Mutating a minibinder against acyl carrier protein

The target is acyl carrier protein from Hyphomicrobiales.

Target sequence: MNVREAVEDAMRQVFPSFTGPVPNELSAADVPGWDSFAHVRLMFEIESRLGCEIDVTQTYEFQDVGELMTHLAGLKHG

Starting binder: SPPSPAVRRRSLRRILRWFAENADHDEALSRELREAFPPGRPSFAGLKAALARILERYGDRLPPEIVEDIRRILA

Structure prediction before any mutation:
């Protein structure tokens, strides 16, 4: 499963009204319910789909999903 | 010294799991979770503030191991 697919699937799981797609510039401000706790749930859901370990605190610093996906790609291949 | 990323991740996972297992049948906990996480941009500072509020308002009813997990996040 590639990173974009994992993020899209995780978003649909955590945010029931979200149908996608996940463009690079999508931010938490664009998605109702994406608060600080939902962010933790989202990272764990992505973690389970990609089979990697995510430092959730680091992921709060990203401005959009594009930055998040770039970070995740580094973890998957790094 | 602050906890490692691995320790933080394990503590957050235990906290999240405990809340998920208990909120459905505990209206006070459900209310505290909703009130602690208001709308707004997600941030680690926001997560810490929310967990601190939950610890203050609901901490007497949390298992000791969950209290310690929250303290690790707040440290």
């Amino acid at each position: 499963m590639n990173v974009r697919e994992a993020v899209e699937d995780a978003m649909r799981q955590v945010f029931p009204s979200f149908t996608g797609p996940v463009p690079n510039e999508l931010s938490a401000a664009d998605v109702p319910g994406w608060d600080s706790f939902a962010h933790v749930r989202l990272m764990f859901e992505i973690e389970s789909r990609l089979g990697c370990e995510i430092d959730v605190t680091q992921t709060y610093e990203f401005q959009d999903v594009g930055e998040l996906m770039t970070h995740l790609a580094g973890l998957k291949h790094g | 010294s602050p906890p490692s990323p691995a320790v933080r991740r394990r503590s957050l996972r235990r906290i999240l799991r405990w809340f998920a297992e208990n909120a459905d049948h505990d209206e006070a906990l459900s209310r505290e979770l909703r009130e602690a996480f208001p709308p707004g941009r997600p941030s680690f500072a926001g997560l810490k503030a929310a967990l601190a509020r939950i610890l203050e308002r609901y901490g007497d009813r949390l298992p000791p191991e969950i209290v310690e997990d929250i303290r690790r996040i707040l440290a």

All structures and binding outcomes here are computed predictions, not assay measurements.

1. With F37G and P38G, the binder is predicted to hold the target more firmly. Binder loop residue Phe37 gives up its contacts with target Ser36 and Phe37, and both glycines only graze target Asp35. Binder Pro42 leaves target His39, but binder Leu12 and Leu16 reach target Val40, and binder Leu33 meets target Phe37. A slimmer, more flexible loop may let the helices settle against this hydrophobic patch. This variant becomes the parent.

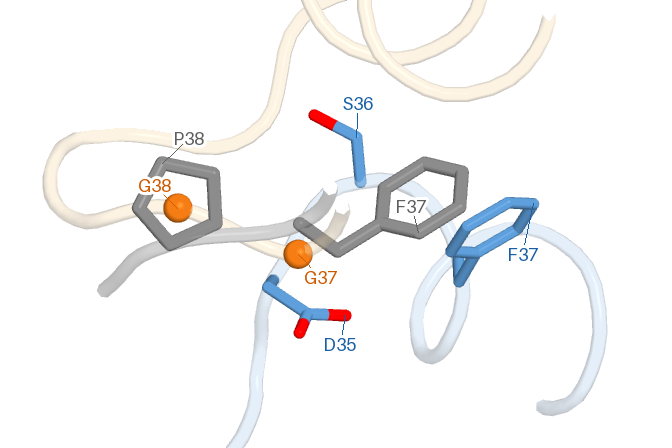
F37G and P38G near target Asp35, Ser36 and Phe37, with old side chains gray, new ones orange and target residues blue. Only one of the repeated predictions is pictured each time, with dashes for its possible hydrogen bonds; a bond that most other predictions lack is treated as absent in the text.

2. The predicted interaction between the target and the R13Q, L47G variant suffers badly. In the parent, Arg13 on helix 1 lies against target Phe44 and pairs with target Glu47, while Leu47 on helix 3 covers target Ser36, Phe37 and Val40. The variant cannot be placed reliably, plausibly because it sheds both a charge and a hydrophobic anchor. The parent stays.

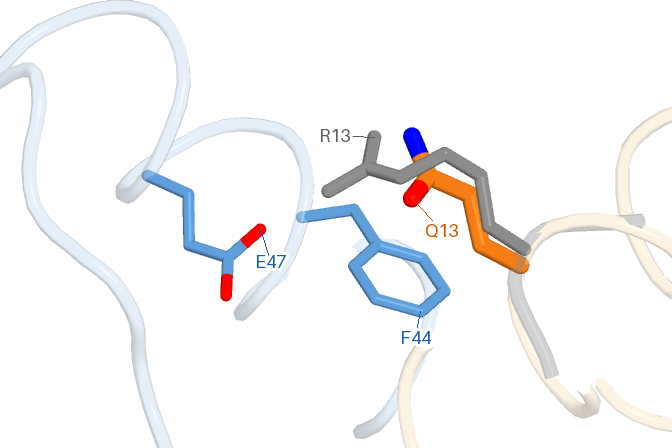
R13Q overlaid on the parent's pose, beside target Phe44 and Glu47.

3. The combination of F19L, R34A and K48L is likely a setback. Binder Leu19 keeps the contact with target Phe37, and positions 34 and 48 have no stable target partner before or after. Binder Pro5 loses target Asp55, and binder Arg8 loses its bonds to target Asp55 and Thr57, though no single mutation clearly accounts for this. The variant is dropped.

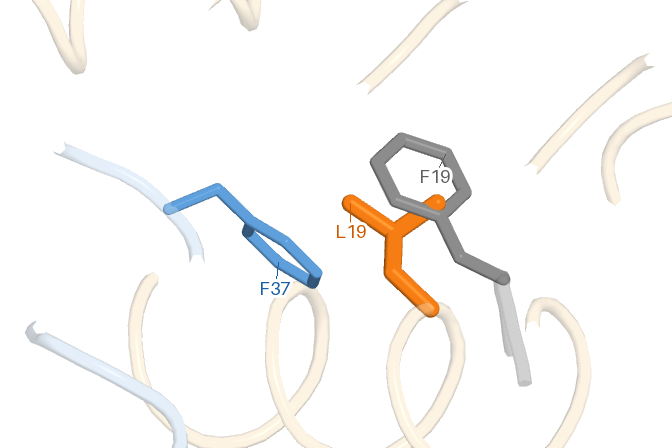
F19L beside target Phe37.

4. Let's talk about P42I and S43E. Together they hurt predicted binding to the target. In the binder loop, Ile42 retains proline's contacts with target Ala28, Trp34, Asp35 and Tyr60, adding Ser36 and His39. Binder Glu43 keeps the backbone hydrogen bond to target Ser36, while binder Leu47 loses touch with that serine. The cost may be lost proline rigidity, or a negative charge near target Asp35. Neither mutation is kept.

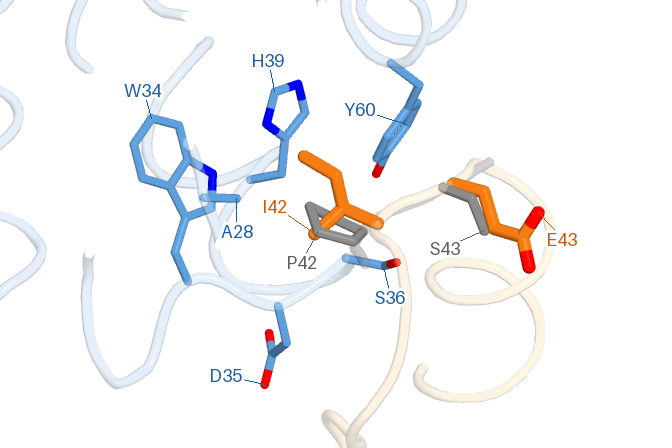
P42I and S43E among target Ala28, Trp34, Asp35, Ser36, His39 and Tyr60.

5. If the binder takes on R9F and F19Y, its engagement with the target will likely be severely impaired. On helix 1, Arg9 forms salt bridges with target Glu47 and Glu53, whereas Phe9 rests on target Asp55, and binder Pro5 and Arg8 lose their contacts. Binder Tyr19 keeps target Phe37 and adds target Arg41. Phenylalanine seems a poor match for the acidic patch, though the tyrosine may share the blame. The parent stays.

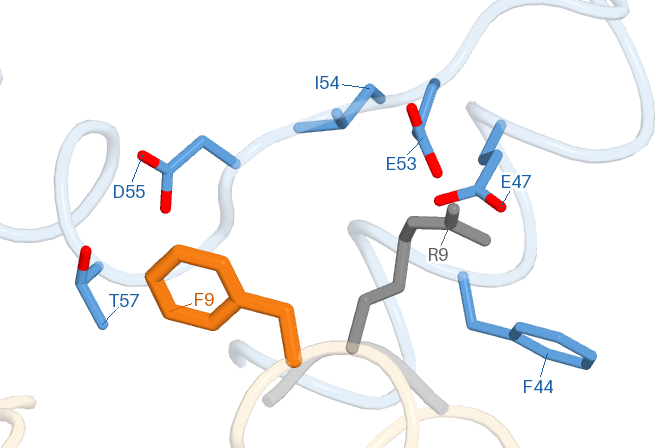
R9F near target Phe44, Glu47, Glu53 and Asp55.

6. With F19L, A20V and Y58H, the modelled binder holds the target more firmly. On helix 1, Val20 reaches target Phe37 and Phe44 where alanine has no lasting contact, and Leu19 stays on target Phe37. Binder position 58 remains off the interface. Binder Arg9, Arg13 and Arg17 gain target Asp55, Glu53 and Phe44 respectively, while binder Pro5 and Arg8 disengage. Valine's hydrophobic packing is a plausible cause, though it is not isolated. All three mutations carry forward.

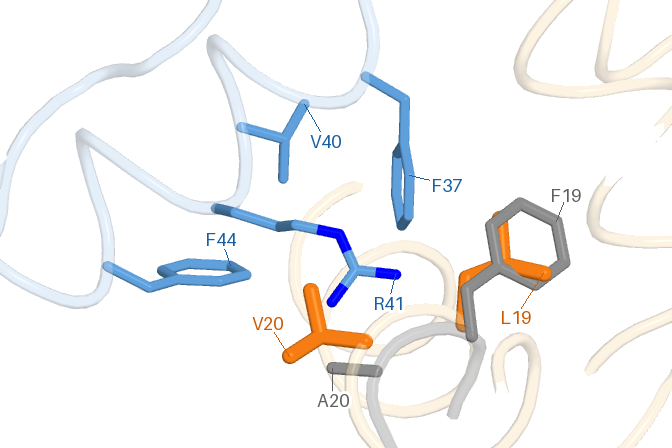
A20V and F19L near target Phe37, Val40, Arg41 and Phe44, with the old binder overlaid on the new pose.

7. The computed interaction between the target and the K48L, L51I variant benefits. Neither helix 3 position contacts the target steadily before or after, and binder Arg9 loses target Asp55, so the contacts do not explain the gain. Better packing within the binder is one possibility. This becomes the parent, now carrying both F19L and K48L from the rejected variant 3.

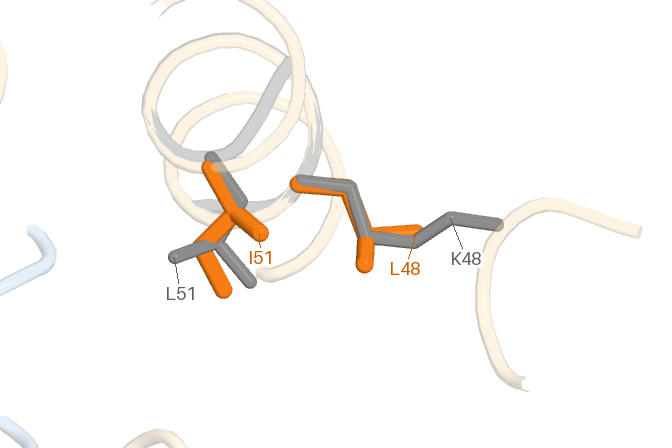
K48L and L51I, with no target residue near enough to draw.

8. The pair S1R and L16V is likely a major setback. The binder's first residue stays free of the target. On helix 1, Leu16 sits against target Val40, Phe44 and Val56; the shorter Val16 loses Val56 and picks up target Phe37 and Arg41. The pose shifts, and binder Arg17 loses target Phe44 and Glu47. Leucine's reach and greater helix preference may help seat this helix. The parent stays.

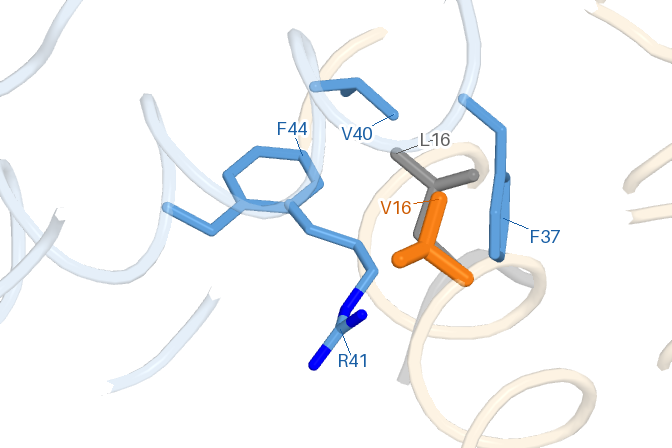
L16V near target Phe37, Val40, Arg41 and Phe44, with the old binder overlaid on the new pose.

9. Let's talk about E35L, P42R and L47A. They greatly hurt predicted binding to the target. Binder Leu47 rests on target Val40 and Tyr60, but alanine only brushes target Ser36 and Tyr60. Binder Arg42 trades target Trp34 for Asp35 and Ser36, and binder loop position 35 stays unengaged. Lost hydrophobic packing at either 42 or 47 could explain the drop. None is kept.

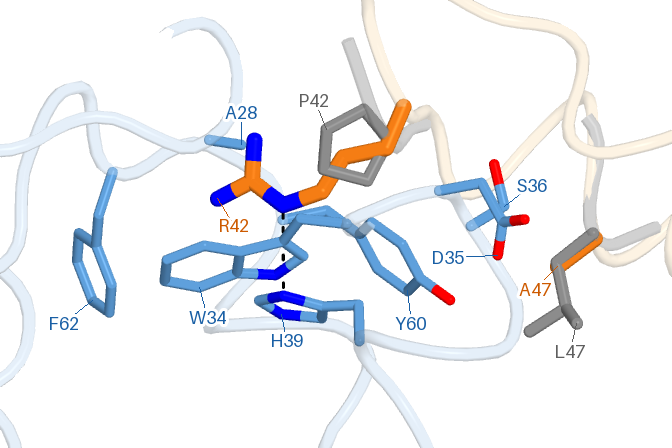
P42R and L47A near target Ala28, Trp34, Asp35, Ser36, His39 and Tyr60.

10. If the binder takes on L19F and F44Y, its engagement with the target will likely be preserved. Binder position 19 still meets target Phe37, and Tyr44 on helix 3 lies against target Thr57 and Tyr60 as phenylalanine does. Binder Arg41 gains a hydrogen bond to the backbone of target Phe62, and binder Leu47 reaches target Phe37, without evident net benefit. Both swaps appear tolerated, but the parent stays.

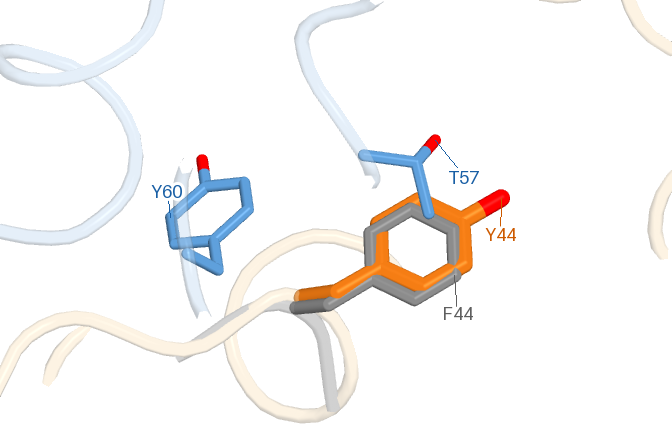
F44Y beside target Thr57 and Tyr60.

11. With L19Y, E35R and L47F, the binder is expected to hold the target far less firmly. Binder Tyr19 keeps target Phe37, and binder Arg35 finds no steady partner. Binder Phe47 keeps target Val40 but exchanges Tyr60 for Phe37. Although binder Arg41 bonds to the backbone of target Tyr60, binder Arg13 no longer lies against target Glu53, and binder Arg17 loses target Phe44 and Glu47. The bulkier rings may unseat helix 1. The variant is dropped.

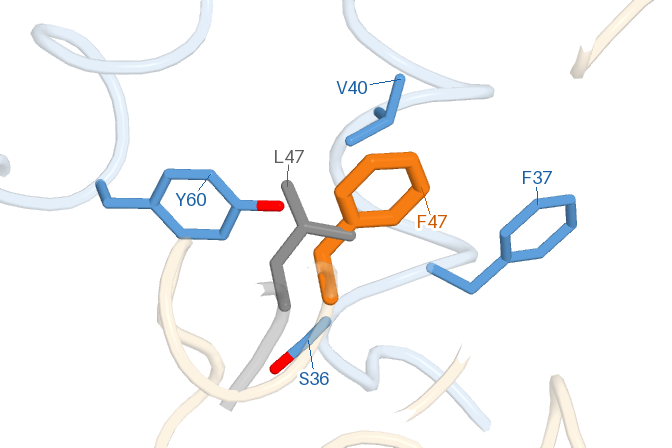
L47F near target Ser36, Phe37, Val40 and Tyr60.

12. The modelled interaction between the target and the D24Q, P42Y variant suffers greatly. Binder loop residue Asp24 forms a salt bridge with target Arg41, which neutral glutamine hardly reaches. Binder Tyr42 keeps target Ala28 and Tyr60 but swaps Trp34 and His39 for Asp35 and Ser36. The missing charge and a poorer loop fit may both contribute. The parent stays.

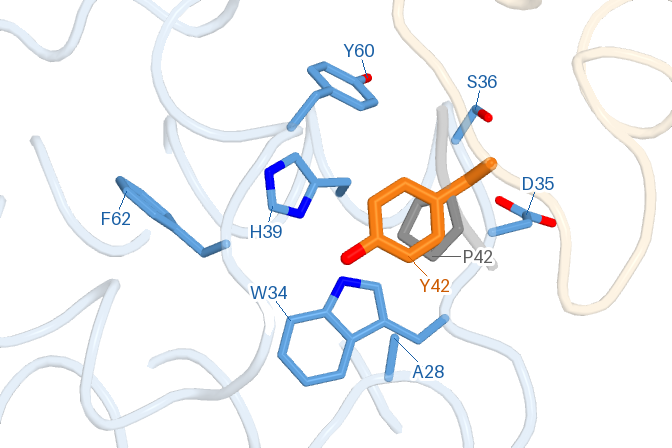
P42Y among target Ala28, Trp34, Asp35, Ser36, His39 and Tyr60.

13. The set D24E, L33G and L47I is likely a large setback. Binder Glu24 loses the salt bridge to target Arg41 despite keeping its charge, suggesting that geometry matters too. Glycine on helix 2 removes the leucine that rests on target Phe37, and binder Val20 trades that ring for target Val40. Binder Ile47 adds target Ser36 and Phe37, evidently without compensating. None carries forward.

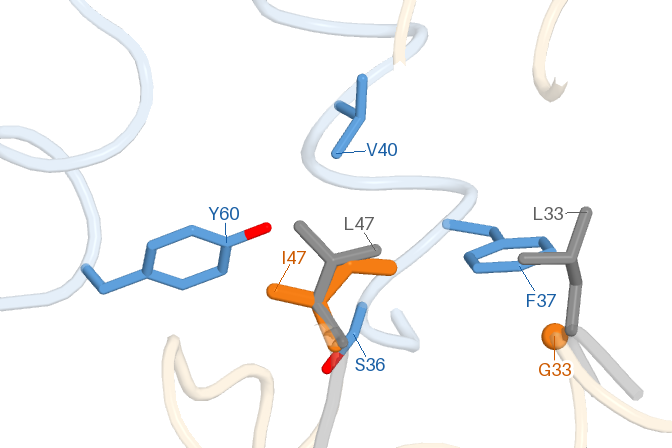
L47I and L33G near target Ser36, Phe37, Val40 and Tyr60.

14. Let's talk about R10Y, V20D and L33M. They sharply hurt computed binding to the target. Binder Asp20 abandons valine's contacts with target Phe37 and Phe44 for a salt bridge with target Arg41. Binder Met33 keeps target Phe37, and binder position 10 stays unengaged. The pose moves: binder Arg8 and Arg9 recover salt bridges, while binder Arg17 loses target Phe44 and Glu47. The new charge pairs seem a poor substitute for hydrophobic packing. The parent stays.

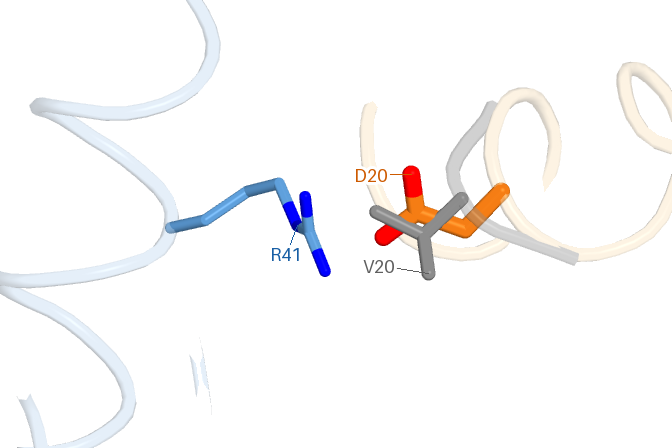
V20D beside target Arg41, with the old binder overlaid on the new pose.

15. If the binder takes on E35Y and G40W, its engagement with the target will likely be impaired. Binder Gly40 skims target Ala28, Ala29 and Trp34, whereas tryptophan makes no lasting contact; nor does either residue at binder position 35. The loop may need glycine's small size or backbone freedom. Neither mutation is kept.

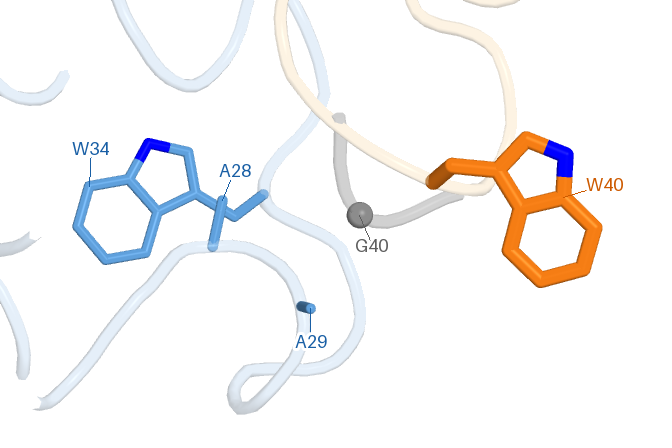
G40W near target Ala28, Ala29 and Trp34.

16. With G40S, P42S and S43P, the binder is predicted to hold the target less firmly. Neither new serine engages steadily, so proline's contacts with target Ala28, Trp34 and His39 disappear. Binder Pro43 touches target Tyr60 but loses the backbone hydrogen bond to target Ser36, consistent with proline lacking an amide hydrogen. Binder Leu47 also leaves target Val40 and Tyr60, suggesting that the loop helps position helix 3. The parent stays.

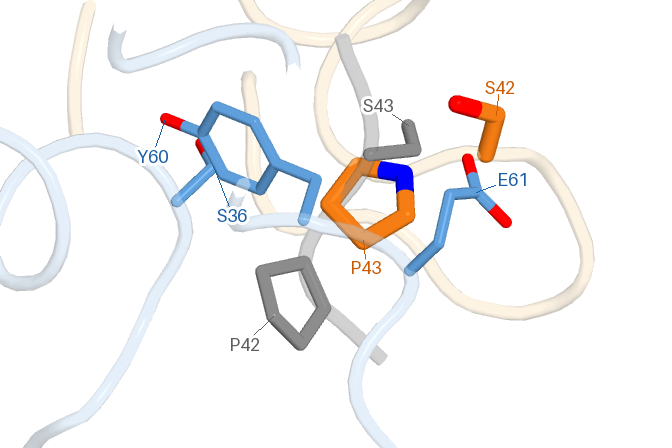
P42S and S43P near target Ser36, Tyr60 and Glu61, with the old binder overlaid on the new pose.

The best design is variant 7, carrying F19L, A20V, F37G, P38G, K48L, L51I and Y58H. It is predicted to bind far better than the start, with a confidently modelled interface.

Final binder: SPPSPAVRRRSLRRILRWLVENADHDEALSRELREAGGPGRPSFAGLLAAIARILERHGDRLPPEIVEDIRRILA

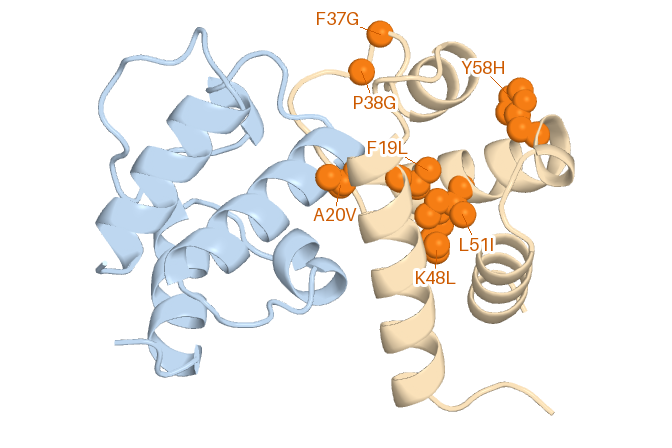
The final complex, with the target pale blue, the binder pale orange and side chains that differ from the start as orange spheres.

The predictions favor a binder that covers target Phe37, Val40, Phe44, Val56 and Tyr60 with hydrophobic side chains: leucine at binder positions 16, 33 and 47, valine at 20, leucine or phenylalanine at 19, and phenylalanine or tyrosine at 44. Around that core they favor complementary charges, with binder Arg13 and Arg17 facing the target's Glu47 and Glu53 patch, and binder Asp24 facing target Arg41. The binder loop fares best with glycines at 37, 38 and 40, Pro42 against target Trp34 and His39, and Ser43 making a backbone hydrogen bond to target Ser36.

Because every variant combines mutations, these individual preferences remain inferences. The predictions argue against shrinking binder Leu16 or Leu33, reshaping Leu47, replacing Pro42, putting a charge at 20 or bulk at 40, and removing the charged side chains that flank the core.